# Mutating a minibinder against elongation factor Ts

The target was elongation factor Ts from the Parcubacteria group, possibly a single domain of it: MNIEAIKKIRELTSASISEIKKALEASKGDEKTAIDILKKKGSEIIGKKNARSAREGIIDVYIHADGKIGVMVELLCETDFVARNSDFKSLAHDLAMHIAAFAPKDIEELKGQEFLKNSSLSVKDAIGEAIAKFGENIILNRFCYLNLKND

The starting design was a 90-residue minibinder: RDYSGHRRFEVRVRLEEPPPFNVRQLDRKLSPFAIEVEGVSGRDIVAVVFSKNDPDLSDEVLEFRARIAVSILLEYLGMRIERITARRRR

Structure prediction before any mutation:
Amino acid sequence: MNIEAIKKIRELTSASISEIKKALEASKGDEKTAIDILKKKGSEIIGKKNARSAREGIIDVYIHADGKIGVMVELLCETDFVARNSDFKSLAHDLAMHIAAFAPKDIEELKGQEFLKNSSLSVKDAIGEAIAKFGENIILNRFCYLNLKND
Amino acid sequence: RDYSGHRRFEVRVRLEEPPPFNVRQLDRKLSPFAIEVEGVSGRDIVAVVFSKNDPDLSDEVLEFRARIAVSILLEYLGMRIERITARRRR
């Protein structure tokens, strides 16, 4: 087992040595694949913990079609510093615009959609990138979508 | 791609100014969202939106959503819309 590979992967993923060895065995020694395995597993653990700790955030809105469609989205994070950050605020607004464009039924469908701002990413992946960027849990918690019906 | 089982909505757009994209460029930008751009001529764009056939959603609802999706995407790309219409294509 390559000690330098284990050390590198530990620095990138913060995983235990035991988990790194298992990931390298599963990937047949491919470091990139092992890192992907560990990141997916870590993301699952973080998701459970962070649902309890994300108590900051913002609500943002998007109105389109001369007021015929309105979306409100709740994007959570852990600290007021991230909640006030301009990139975090832009993400919330872009998510509201995305919801207006694609009318997902719920959060699960929304997370699977190709992101309006960057179609090479799903919405879930875009949230994951924001988590990595800010070093905080970020939760796309809920949204509402209203369209003006006849009458 | 494979849109069998999808309802198809023709969206016609008149822009305030000619788009800064040719048909291939614009199609490349919209195709990830199940929107094919069929033509760009002067200030006019013709696109087809492919909507999954949800039996709970009427043609009227899907037609409205197709128009809105195209309008938001084009405005996001910096275009200003003078007029936009949508109709189901059978």

The site combined a helical patch on the target (Met97, Ala100, Ala101, Phe102), strand residues including Tyr62, Ile69 and Asn147, and loops bearing His64 and Glu114 to Ser120. The binder covered it mainly with its second helix, from Phe64 to Tyr76, and with the loop residues Pro32 and Phe33.

Nothing was tested at the bench, so all structures and effects on binding are computed predictions.

## Candidate 1

A69G and S71A, both in the binder's second helix, were predicted to impair binding severely. Ser71 had hydrogen-bonded to the target's His64, which alanine cannot do, while Gly69 only grazed the target's Ala101. The binder's Glu75 picked up a bond to His64, but its Ile72 lost the target's Tyr62 and Met97. Glycine may also have loosened the helix.

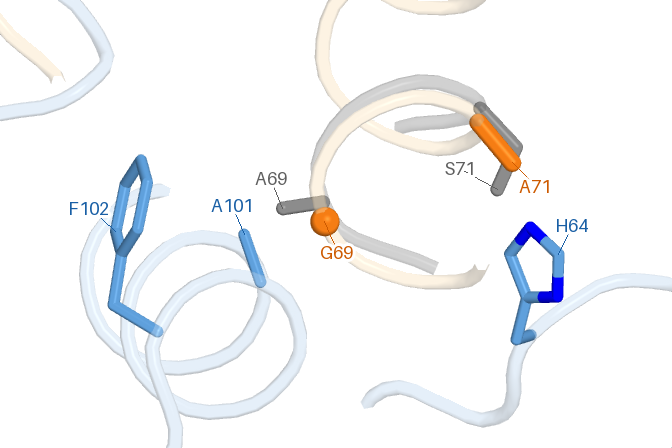
A69G and S71A near the target's His64, Ala101 and Phe102, with old side chains gray, new ones orange and target residues blue. Throughout, dashed lines are the polar contacts of just the one model drawn; some don't hold up in repeat predictions, and the text doesn't count them.

## Candidate 2

With F64W and A69S, predicted affinity fell steeply. Trp64 kept the phenylalanine's packing on the target's Ile69 and Asn147 and added Lys149, and Ser69 hydrogen-bonded to the target's Ala101 backbone. Elsewhere, though, the binder's Pro32 and Phe33 lost some packing while its Arg28 and Lys29 gained contacts. The local gains may have come at the price of a shifted fit.

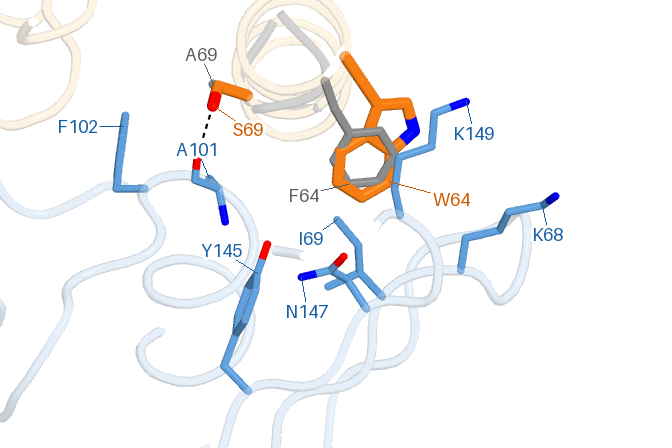
F64W and A69S beside the target's Ile69, Ala101, Asn147 and Lys149.

## Candidate 3

The predicted effect of L73R and Y76Q was strongly negative, and the binder could no longer be placed reliably. Its Leu73 had rested on the target's Phe102 and Leu116, and its Tyr76 on Leu116 and Lys117. Charged and polar replacements probably made poor cover for that largely greasy surface.

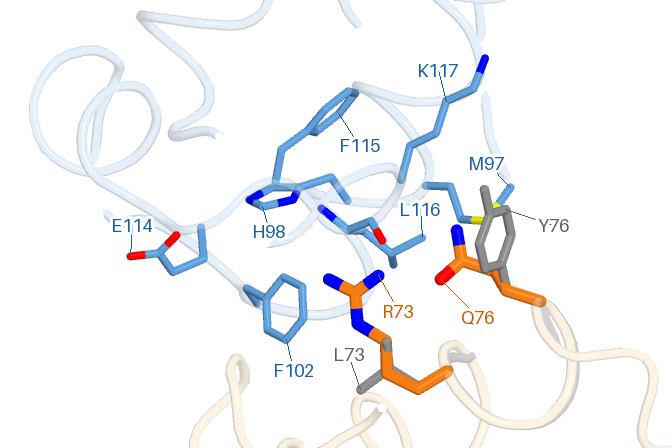
L73R and Y76Q, laid onto the earlier pose, near the target's Phe102, Leu116 and Lys117.

## Candidate 4

F33W with F64E sent predicted affinity sharply down. Trp33 retained most of the old ring's loop packing and hydrogen-bonded to the target's Glu114 backbone. Glu64 bonded to the target's Asn147 but gave up the packing on Ile69, and the binder's Ile72 lost the target's Met97. The new polar contacts apparently did not repay the hydrophobic losses.

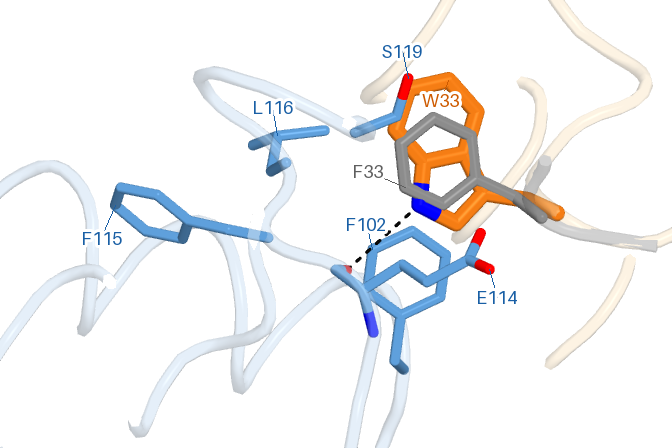
F33W among the target's Phe102, Glu114, Phe115, Leu116 and Ser119.

## Candidate 5

Next came F64N and L73S, which were predicted to impair binding greatly. Asn64 no longer packed on the target's Ile69 and only brushed Asn147 and Asp151, while Ser73 scarcely reached the target's Phe102 and Leu116. The salt bridge from the binder's Asp54 to the target's Lys105 also disappeared. Two hydrophobic contacts had become small polar ones, the likely source of the damage.

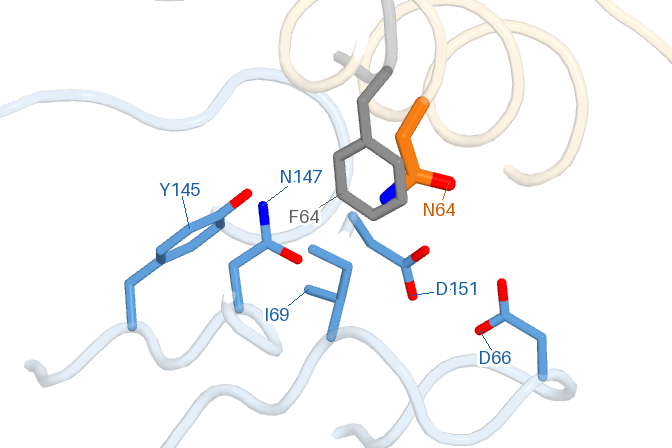
F64N near the target's Ile69, Asn147 and Asp151.

## Candidate 6

Predicted affinity fell with F33L and F64Y, though less steeply than in the preceding candidates. Leu33 kept all of the phenylalanine's target partners except Phe115, and Tyr64 held the target's Ile69 but not Asn147. The binder's Leu73 also came off the target's Phe102. Keeping substantial nonpolar surface at both positions may have limited the cost.

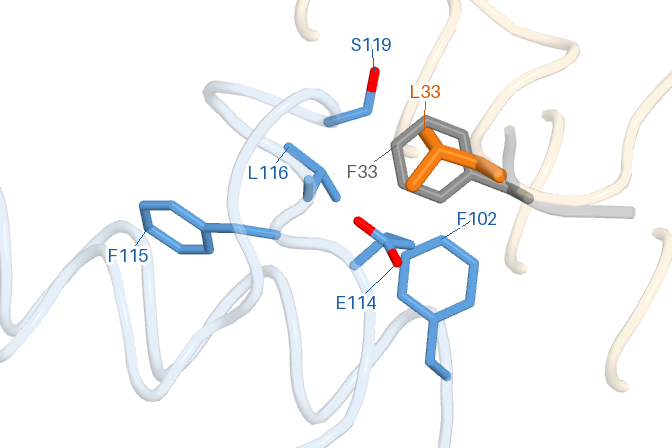
F33L against the target's Phe102, Glu114, Phe115, Leu116 and Ser119.

## Candidate 7

D54R and A69F had a large negative predicted effect and left the binding mode uncertain. Arg54 put a positive charge where the binder's aspartate had paired with the target's Lys105. Phe69 introduced a bulky ring where alanine had lain just off the target's Ala101 and Phe102. Repulsion, crowding or both could have been responsible.

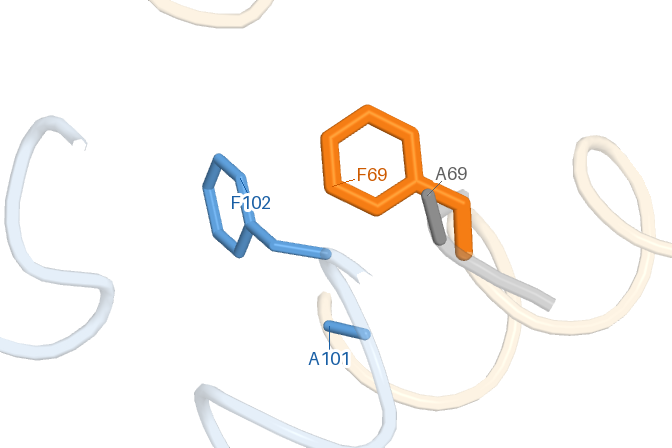
A69F next to the target's Ala101 and Phe102.

## Candidate 8

Combining R65A with L73R made predicted affinity plunge, again without a dependable docked structure. The binder's Arg65 had packed on the target's Ala103, and its Leu73 on Phe102 and Leu116. Both candidates containing L73R behaved this way, suggesting that a charge was unwelcome there, although neither tested it alone.

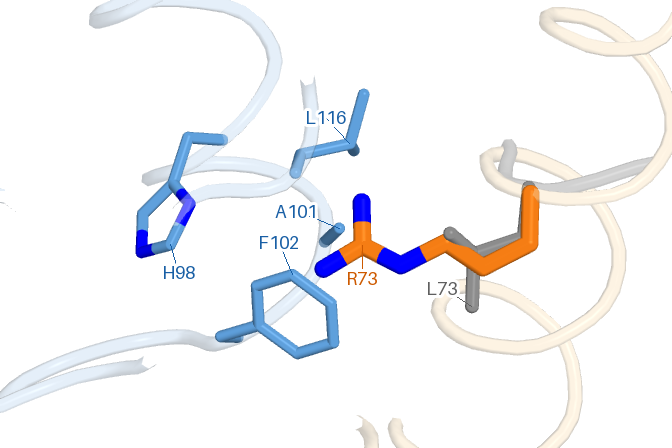
L73R, laid onto the earlier pose, facing the target's Ala101, Phe102 and Leu116.

## Candidate 9

I68V and S71P were predicted to impair binding badly, and no trustworthy arrangement of the complex emerged. Valine shortened a binder side chain that had packed on the target's His64 and Ile69. Proline removed the hydroxyl that bonded to His64 and, having no backbone NH, probably distorted the binding helix.

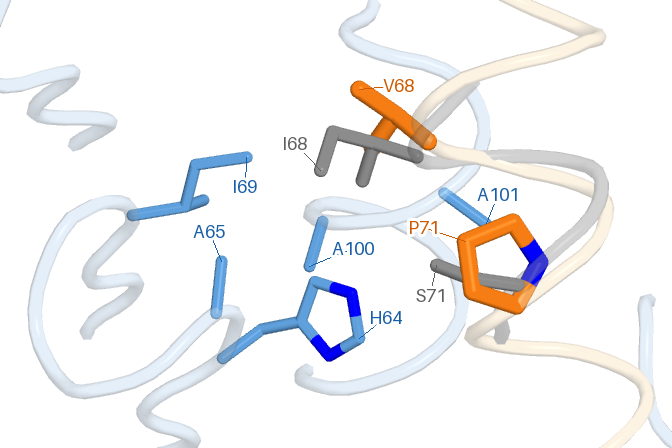
I68V and S71P near the target's His64, Ile69 and Ala101.

## Candidate 10

For D54L with Y76S, the predicted effect was heavily negative, with the binder's position unresolved. Leucine could not form Asp54's salt bridge to the target's Lys105, and serine was presumably too short to replace the tyrosine ring on the target's Leu116 and Lys117.

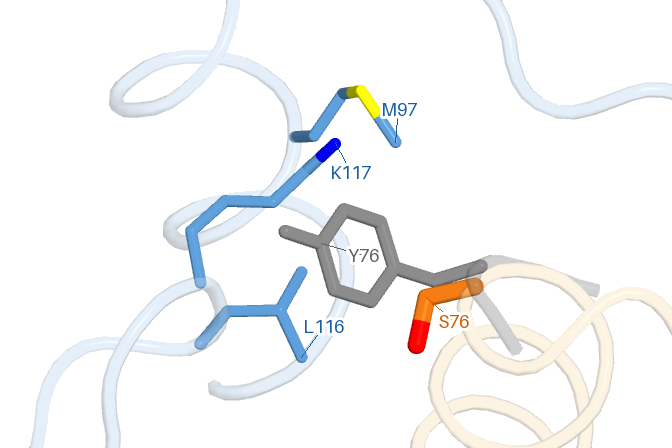
Y76S beside the target's Met97, Leu116 and Lys117.

## Candidate 11

F33A with D54L was predicted to improve binding, and this became the best design so far, with both mutations carried forward. Ala33 only skimmed the target loop on which phenylalanine had packed, and Leu54 made no lasting contact. However, the binder's Pro32 exchanged its packing on the target's Ser119 for backbone hydrogen bonds, and the binder's Arg1 bonded to that serine too. These gains came despite lost packing between binder Arg65 and target Ala103, and between binder Leu73 and target Phe102.

Removing the ring may have let the two loops meet backbone to backbone, though neither mutation was isolated. The result also pointed to Y76S as the likelier problem in candidate 10.

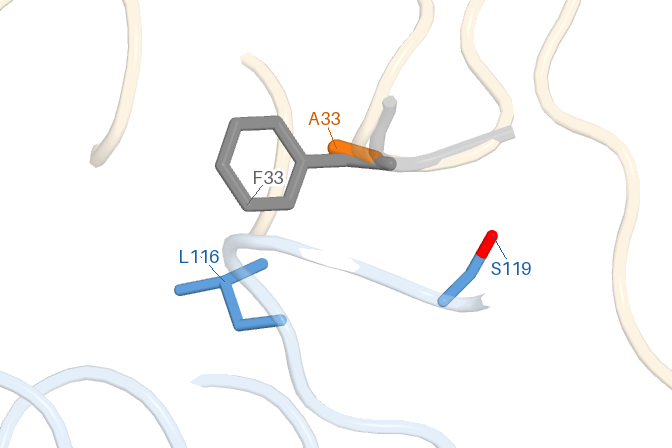
F33A near the target's Leu116 and Ser119, with the old binder laid onto the new pose.

## Candidate 12

On this new background, A33G and E75T lowered predicted affinity drastically, and the model found no convincing placement. The binder's Ala33 had only lightly touched the target's Leu116, Lys117 and Ser119, and its Glu75 likewise His64 and Ala65, so contacts explained little. Glycine may have made the loop too flexible, or threonine may have destabilized the helix.

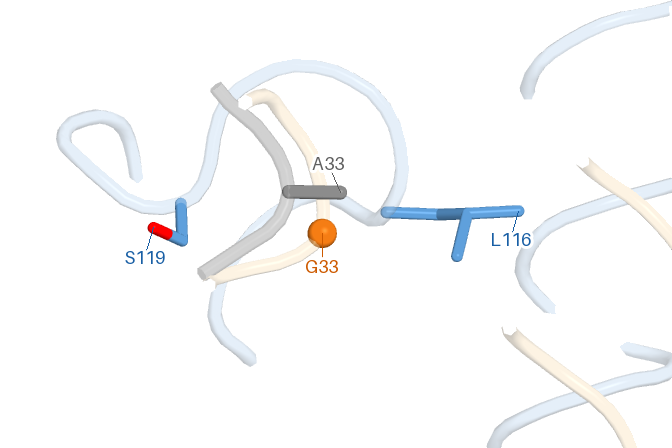
A33G, laid onto the earlier pose, near the target's Leu116 and Ser119.

## Candidate 13

R1K and I72D were predicted to impair binding profoundly, leaving no well-defined complex. The binder's Arg1 had hydrogen-bonded to the target's Ser119, and lysine at least kept its charge. The binder's Ile72 had nestled among the target's Tyr62, His64, Met97, Ala100 and Ala101. Burying a carboxylate in that mostly nonpolar hollow seemed the more probable cause.

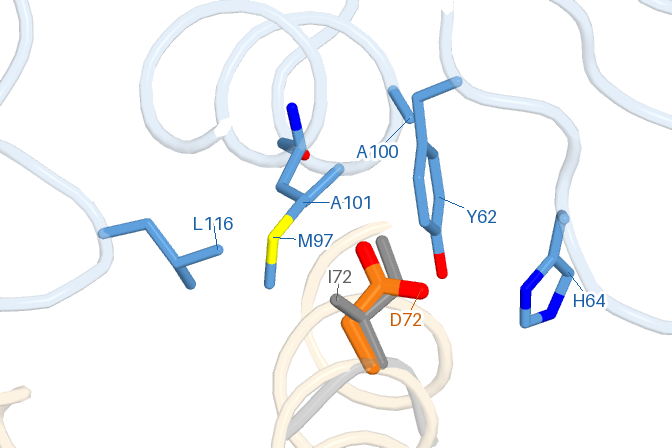
I72D, laid onto the earlier pose, amid the target's Tyr62, His64, Met97, Ala100 and Ala101.

## Candidate 14

P32S together with L73W produced a large fall in predicted affinity. Ser32 preserved the backbone bonds to the target's Ser119 and added contacts with Lys117 and Asn118. Trp73 stayed on the target's Leu116, bonded to its backbone and reached Lys117. Yet two hydrogen bonds vanished, from binder Arg1 to target Ser119 and from binder Tyr76 to target Lys117. Those losses, or the loss of proline's rigidity, may have outweighed the additions.

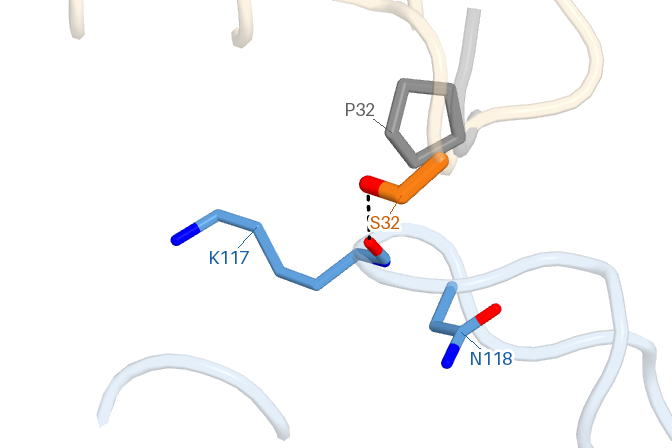
P32S beside the target's Lys117 and Asn118.

## Candidate 15

With H6Y and R65S, predicted affinity rose, and both mutations were kept in what was now the best design so far. The binder's His6 had made no consistent contact, whereas Tyr6 packed on and hydrogen-bonded to the target's Glu114. Arg65 had bonded to the target's Phe102 backbone; Ser65 bonded to that of Ala101 instead and still packed on Phe102. Tyrosine's longer reach and serine's compact hydroxyl could each have helped.

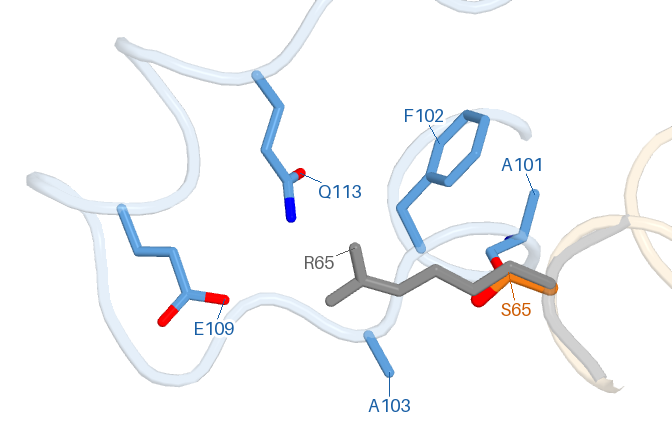
R65S near the target's Ala101, Phe102 and Ala103.

## Candidate 16

The predicted effect of I68R and I72V was strongly negative. Arg68 hydrogen-bonded to the target's Tyr145 and Ala100 backbone but abandoned the isoleucine's packing on His64, which the binder's Glu75 now engaged. The shorter Val72 lost the target's Ala100. The binder's Tyr6 also lost its packing on target Glu114, and its Ser65 the bond to target Ala101. The polar gains apparently could not replace the fit of the two isoleucines.

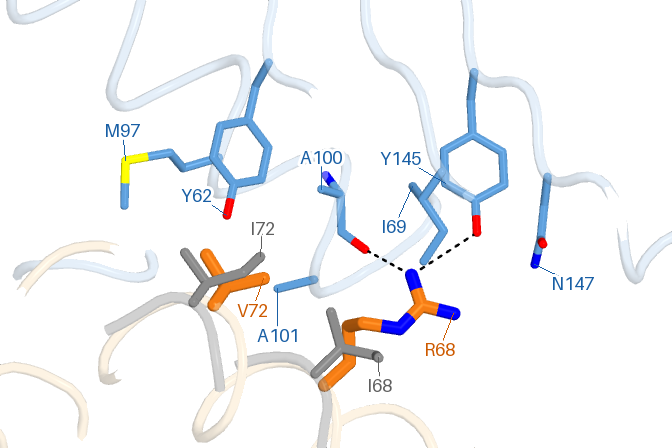
I68R and I72V among the target's Tyr62, Ile69, Met97, Ala100 and Tyr145.

## The resulting design

The best design overall was candidate 15, carrying H6Y, F33A, D54L and R65S: RDYSGYRRFEVRVRLEEPPPFNVRQLDRKLSPAAIEVEGVSGRDIVAVVFSKNLPDLSDEVLEFSARIAVSILLEYLGMRIERITARRRR

Its interface was modelled with confidence, and its predicted binding was far better than that of the starting design.

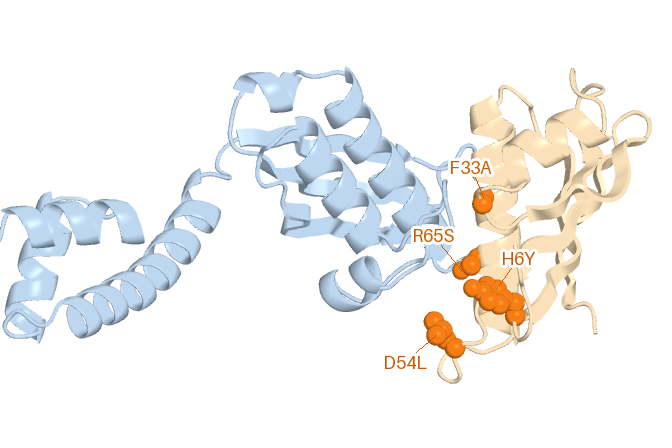
The final complex, with the target pale blue, the binder pale orange and the side chains changed from the start as orange spheres.

## What this target wants

The predictions favored a hydrophobic face on the binder's second helix: Ile72 in the hollow between the target's Tyr62, Met97 and Ala101, Ile68 and Phe64 against the target's Ile69, Leu73 on its Leu116, and Tyr76 on its Met97 and Lys117. Small hydroxyl side chains suited the flanks, with binder Ser71 bonding to target His64 and binder Ser65 to the target's Ala101 backbone.

At the target's Glu114 and Ser119, the predictions favored hydrogen bonding from the binder's Tyr6, Arg1 and Pro32 backbone, with a small alanine at binder position 33. Arg1 also formed a salt bridge with the target's Glu114 in the final model, whereas the original bridge to its Lys105 proved dispensable.

The changes to avoid were charged or small polar residues on the hydrophobic face, proline or glycine within the helix, and bulk at binder position 69. Extra contacts often accompanied a fall in predicted affinity when established ones were lost. Because every mutation came in a pair, these preferences for individual positions remain inferences.